Mutating a minibinder against a bacterial DUF2442 protein

The target was a bacterial DUF2442 domain-containing protein, or possibly one domain of it, and the binder was a helical minibinder of 70 residues. Nothing was measured at the bench: all structures and all changes in binding described here were computed.

Target sequence: MNTDIKTIKALPDFKLQVELADGSRGVFDLRPHLGHPGMAALTDPAYFSRVTVLLGAATWPGGEDIAPETLAAQLQSLQVA

Starting binder: GKSVKELIDELIELAKKEPDPVIVAEDFFRAVRENGVTPSNKDLRPVAKVFREYFGEEGIEAFLRELALQ

Modelled complex:
């Protein structure tokens, strides 16, 4: 399965709405990862919103990124009940 | 031939002294071709970060433009 990200959008509460290259869609919750080394800047919501896709990975201007495999493994389906 | 990691090390050394990101991008992809390497997106992400670090967003744009020509 191709875990490269096709599109990405920042949501409130440190979540990312994601569409993968294989067409799957979901929401990734970054909050469990914010305590990791190098992630401190992402705790600012304005900065968090500056996420982009670079070569299939979620990336921020300061060089922060998320391994696409980790993001894909923790992606929760977009379900509107 | 050289590994992707060695090519990234050489890229960094050139980026420290060459002000034109287009020249740096062309040199990197020339070295990729000469060494028979086929870098994946995973291999290329640290390369793109080097361009951002040394040249800003214009550097990433120059890198991505050169990548598209490959």

The site lay on the target strands carrying L54 and A57, the loops carrying D4, L55 and D65, and the start of a helix at P68. From the binder's third helix, N41 hydrogen-bonded to target D4, R45 and K49 formed salt bridges with target D4 and D65, and N41, L44 and R45 rested against target L55. From the fourth helix, L64 met target L54. Each step was compared with the reference, the best design up to that point.

Step 1. The binder received R52->G in helix 3 and L64->R in helix 4. R52 had only grazed target T59, W60, P61 and G63, while L64 had leaned on L54. The variant was predicted to bind more tightly and became the reference. R64 kept the L54 contact and added hydrogen bonds to target T52 and the V53 backbone, while G52 just brushed G62. Binder E57 gained a salt bridge with target R50 and contact with P61, and binder I60 reached target G63. Removing the bulky R52 may have let helix 4 settle closer, although the two mutations could not be credited separately.

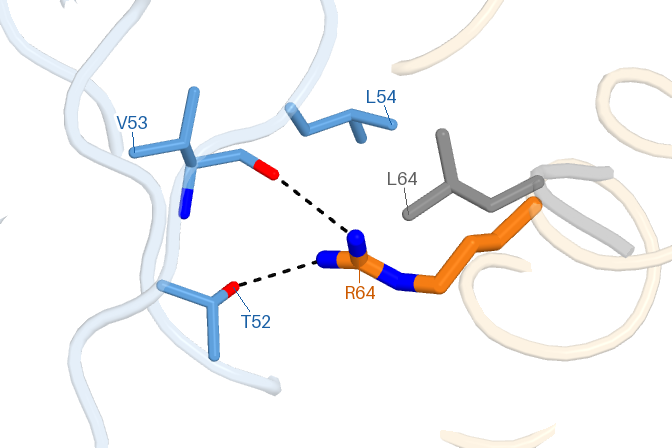
L64->R beside target T52, V53 and L54, with the old binder laid onto the new pose; in close-ups the old side chain is gray, the new one orange and the target blue. The close-ups each come from a single predicted structure, whose polar contacts are dashed; the text counts only contacts that most of the models share.

Step 2. Next came L44->V, E57->H and I60->E. Binder L44 had touched target L55, E57 had engaged R50 and P61, and I60 had sat against G63. Predicted binding was greatly reduced, and the reference stayed. The variant could not be placed reliably on the target. Shortening a hydrophobic side chain, removing the acid opposite R50 and putting a charge against a glycine loop were all plausible causes.

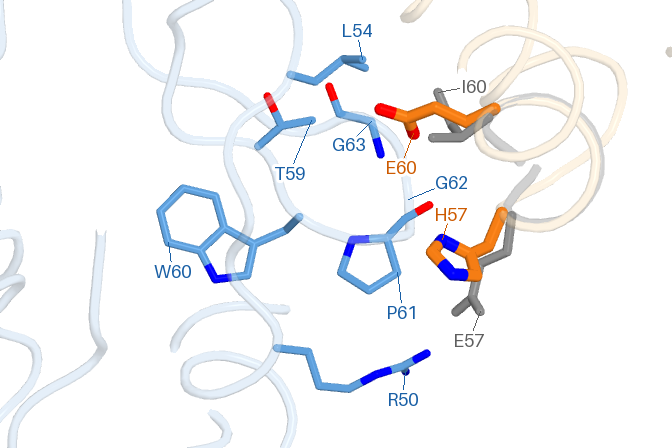
E57->H and I60->E laid onto the reference pose, near target R50, P61, G62 and G63.

Step 3. I60->P changed only the helix 4 residue that lay against target G63. This was expected to reduce affinity sharply and was discarded. P60 contacted target G62 instead, and binder R64 lost its hydrogen bonds to T52 and V53. Proline cannot donate a backbone hydrogen bond, so it probably distorted the helix and displaced R64 one turn along.

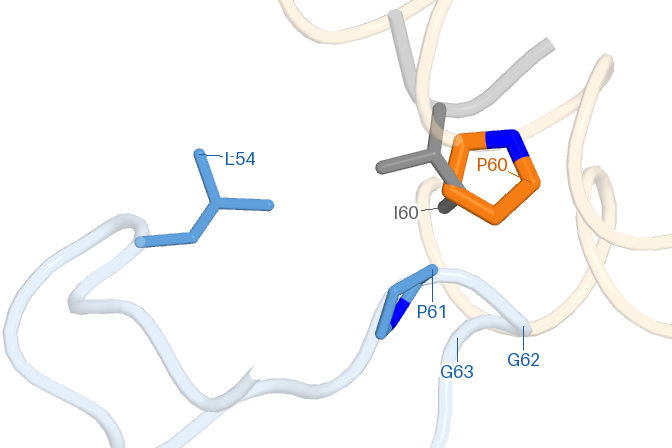
I60->P with target L54, P61, G62 and G63.

Step 4. N41->W was paired with R64->Q. Binder N41 had hydrogen-bonded to target D4 and touched L55, and R64 had engaged T52, V53 and L54. The variant was expected to be a far weaker binder and was dropped. Its position on the target was uncertain. Tryptophan may have been too large for the space beside L55, or glutamine too short to reproduce the arginine's bonds.

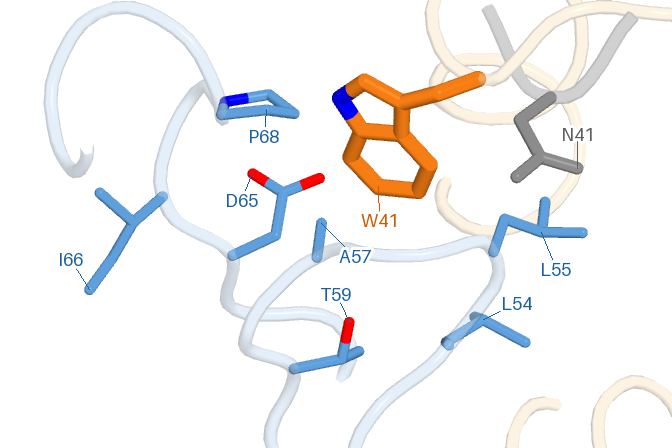
N41->W with target L54, L55, A57, D65 and P68.

Step 5. The lone mutation R45->V replaced a helix 3 arginine that had formed a salt bridge with target D4, hydrogen-bonded to the L55 backbone and lain along L55 and P68. It was predicted to diminish binding severely, so R45 remained. No dependable complex emerged. Arginine offers a long nonpolar stem and a charged tip that donates hydrogen bonds, and the short, branched valine presumably could replace neither.

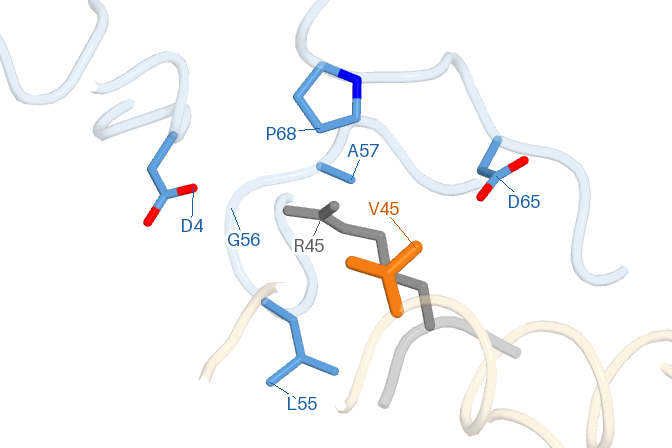
R45->V with target D4, L55, A57 and P68.

Step 6. G52->L, E57->D and R64->Y were made together. Binder G52 had lightly touched target G62, E57 had contacted R50 and P61, and R64 had reached T52, V53 and L54. The design was predicted to bind much more weakly and was set aside. With no trustworthy placement to inspect, the cause remained open. Leucine could have crowded the target's glycine loop, aspartate could have fallen short of R50, and a rigid tyrosine ring could have fitted the strand poorly.

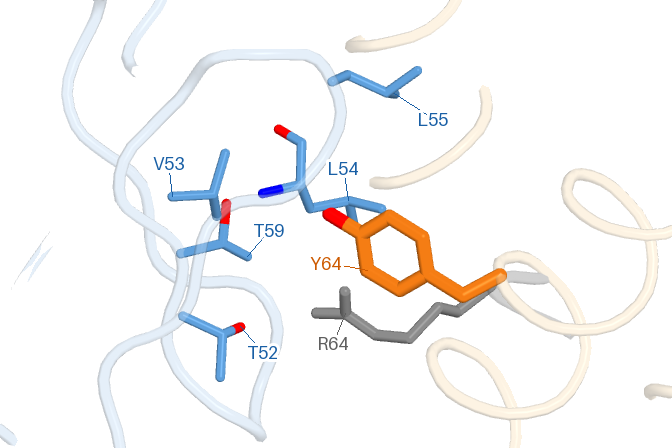
R64->Y laid onto the reference pose, near target T52, V53 and L54.

Step 7. K49->E in helix 3 accompanied F63->L in helix 4. Binder K49 had been paired with target D65, and F63 had covered L54 and L55. Predicted binding was reduced, leaving the reference in place. E49 now put a negative charge near D65, L63 only skimmed L54, and binder R45 no longer rested against L55. Charge repulsion and poorer cover of the target's leucines could each have contributed.

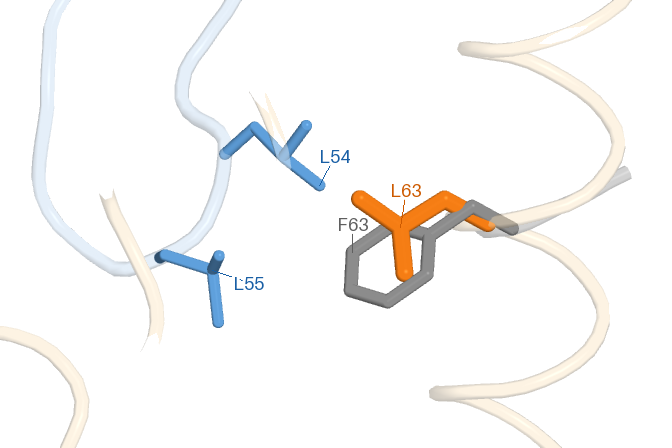
F63->L with target L54 and L55.

Step 8. I60->M altered the binder's contact with target G63. The mutation was expected to enhance affinity and was carried into a new reference. M60 stretched across target P61, G62 and G63, although binder R64 gave up its hydrogen bond to the V53 backbone. Glycines leave the backbone exposed, and a long, flexible, unbranched side chain probably followed that shallow surface better than isoleucine had.

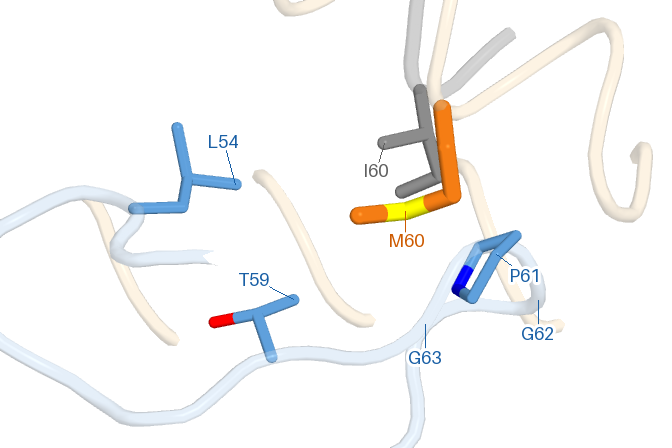
I60->M with target L54, T59, P61, G62 and G63.

Step 9. This step combined A48->F, K49->E and L67->I. Binder A48 had made glancing contact with target L54 and L55, K49 had formed the salt bridge with D65, and L67 had rested on L55. The combination was predicted to diminish binding greatly and was not kept. How it would sit on the target was unresolved. Besides the charge reversal opposite D65, a large ring in place of alanine may have held the surfaces apart, and isoleucine may have met L55 less well.

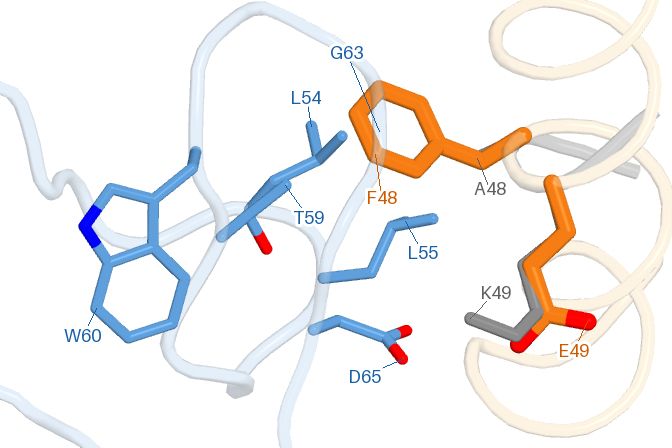
A48->F and K49->E laid onto the reference pose, near target L54, L55 and D65.

Step 10. L44->M exchanged a helix 3 side chain that had lain against target L55. Predicted binding was essentially unchanged, and the reference kept its leucine. M44 made the same contact, suggesting that either of these similarly sized hydrophobic residues could serve there.

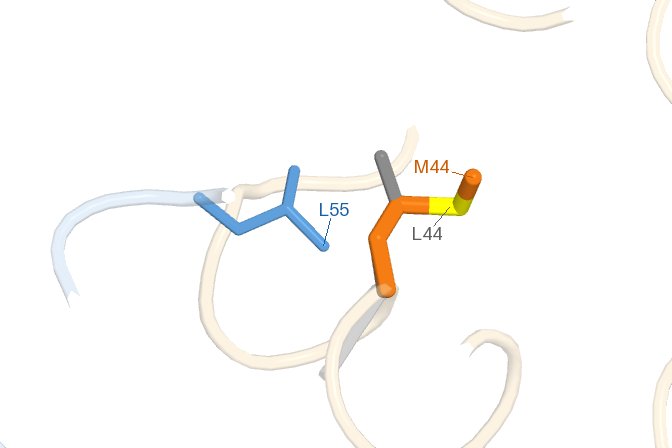
L44->M with target L55.

Step 11. The mutations were R45->M, K49->R and F63->M. Binder R45 had engaged target D4, L55 and P68, K49 had paired with D65, and F63 had spanned L54 and L55. A far weaker binder was expected, and none of the changes was retained. M45 touched L55 and D65 but formed no salt bridge, R49 scarcely reached D65, and M63 had no lasting contact with the target. Binder N41 also lost its hydrogen bond to D4. The loss of polar pairing and of the aromatic contact probably added up, and even conserving the charge at position 49 had not preserved its salt bridge in this combination.

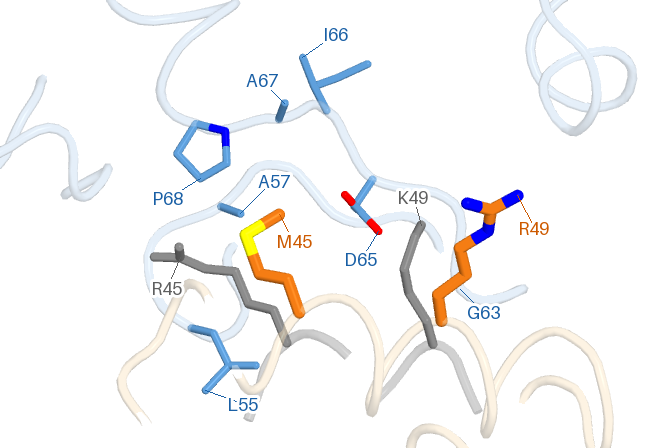
R45->M and K49->R with target L55, A57, D65 and P68.

Step 12. L44->S was tested with E57->L. Binder L44 had touched target L55, while E57 had paired with R50 and leaned on P61. The pair was expected to reduce affinity heavily, and the reference stood. No convincing bound arrangement was found. A small polar serine was an unlikely partner for L55, and leucine could not form a salt bridge with R50, so either mismatch might have been responsible.

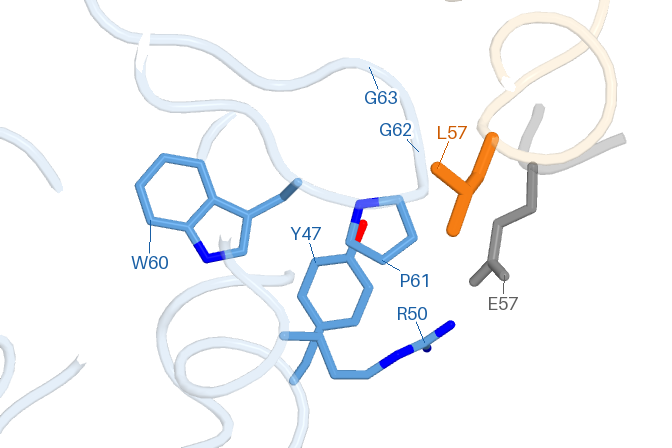
E57->L laid onto the reference pose, near target Y47, R50 and P61.

Step 13. M60->L replaced the binder methionine that had spanned target P61, G62 and G63. The variant was predicted to bind more weakly, so methionine stayed. L60 touched target L54 and P61 but left both glycines. Together with the isoleucine comparison, this suggested that reach along the loop mattered beyond hydrophobicity alone.

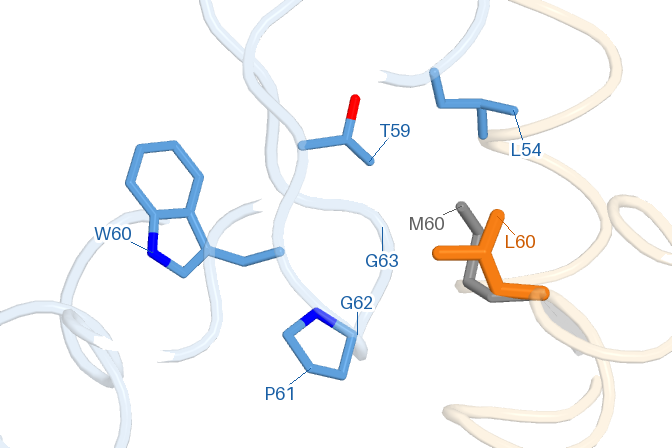
M60->L with target L54, P61, G62 and G63.

Step 14. G1->S at the binder's N terminus joined D43->E and L44->M in helix 3. Neither G1 nor D43 had been in sustained contact with the target, whereas L44 had rested against L55. The set was predicted to boost binding, and all three mutations entered the reference. M44 still met L55, and S1 and E43 made no lasting target contact, so the contacts did not explain the gain. Since L44->M alone had been neutral, the other mutations or the combination presumably mattered, perhaps because glutamate suits a helix better than aspartate.

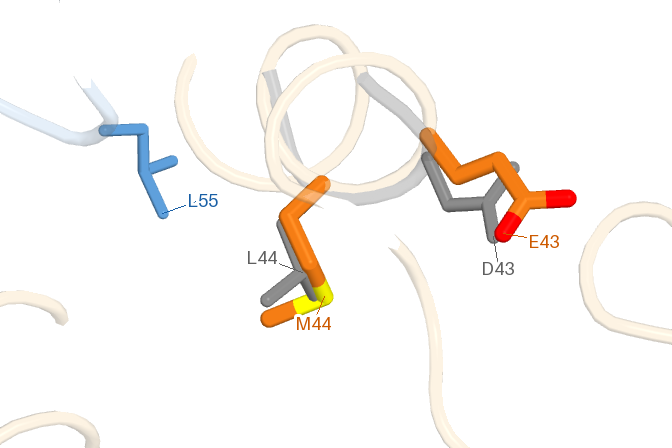
L44->M and D43->E with target L55.

Step 15. R45->K was combined with L69->E in helix 4. Binder R45 had bonded to target D4 and the L55 backbone while lying against L55, A57 and P68; L69 had made no persistent target contact. Predicted binding was reduced, and both mutations were left behind. K45 retained only the L55 contact, and E69 did not engage the target. Lysine kept the charge but probably lacked the reach and broad hydrogen-bonding tip of arginine, although an effect of E69 could not be excluded.

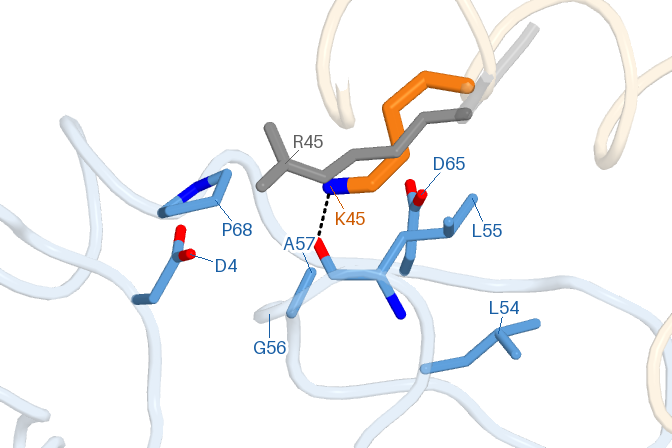
R45->K with target D4, L55, A57 and P68.

Step 16. E57->T and M60->N both fell in helix 4. Binder E57 had contacted target R50 and P61, and M60 had covered P61, G62 and G63. The variant was predicted to bind far more weakly and did not replace the reference. T57 lost hold of the target, and N60 only brushed the glycines. Binder F63 also parted from L54, and R64 lost its bond to T52. The shorter polar side chains appeared to have loosened a whole stretch of the helix from the target.

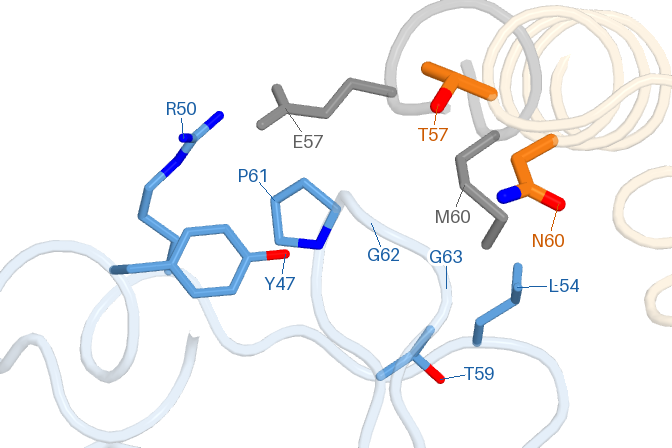
M60->N and E57->T with target R50, L54, P61, G62 and G63.

The best design overall came from step 14 and carried G1->S, D43->E, L44->M, R52->G, I60->M and L64->R. It was predicted to bind far more tightly than the starting binder, and its interface was modelled with confidence.

Final binder: SKSVKELIDELIELAKKEPDPVIVAEDFFRAVRENGVTPSNKEMRPVAKVFGEYFGEEGMEAFRRELALQ

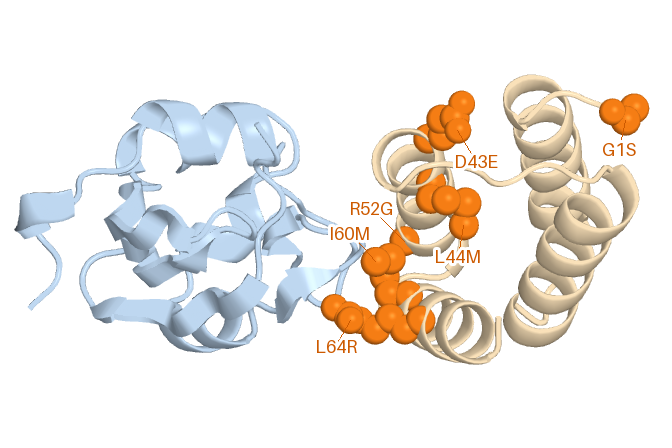
The whole final complex, with the target pale blue, the binder pale orange and the side chains that differ from the start as orange spheres.

The predictions favored a binder that covered target L54 and L55 with hydrophobic side chains: leucine or methionine at binder position 44, phenylalanine at 63 and leucine at 67. Around that patch they favored matched polar partners, with binder N41 and R45 facing target D4, K49 facing D65, E57 facing R50, and R64 reaching T52. Along the target's P61 to G63 loop they favored a long, flexible methionine at binder position 60, with glycine nearby at 52. The support was most direct for R45 and M60, since most other positions were changed only in combination. Single mutations argued against valine at 45 and against proline or branched side chains at 60. Combined mutations cautioned, less conclusively, against an acid at 49, losing the glutamate at 57, shrinking 44 or 63, and adding bulk at 41, 48 or 52.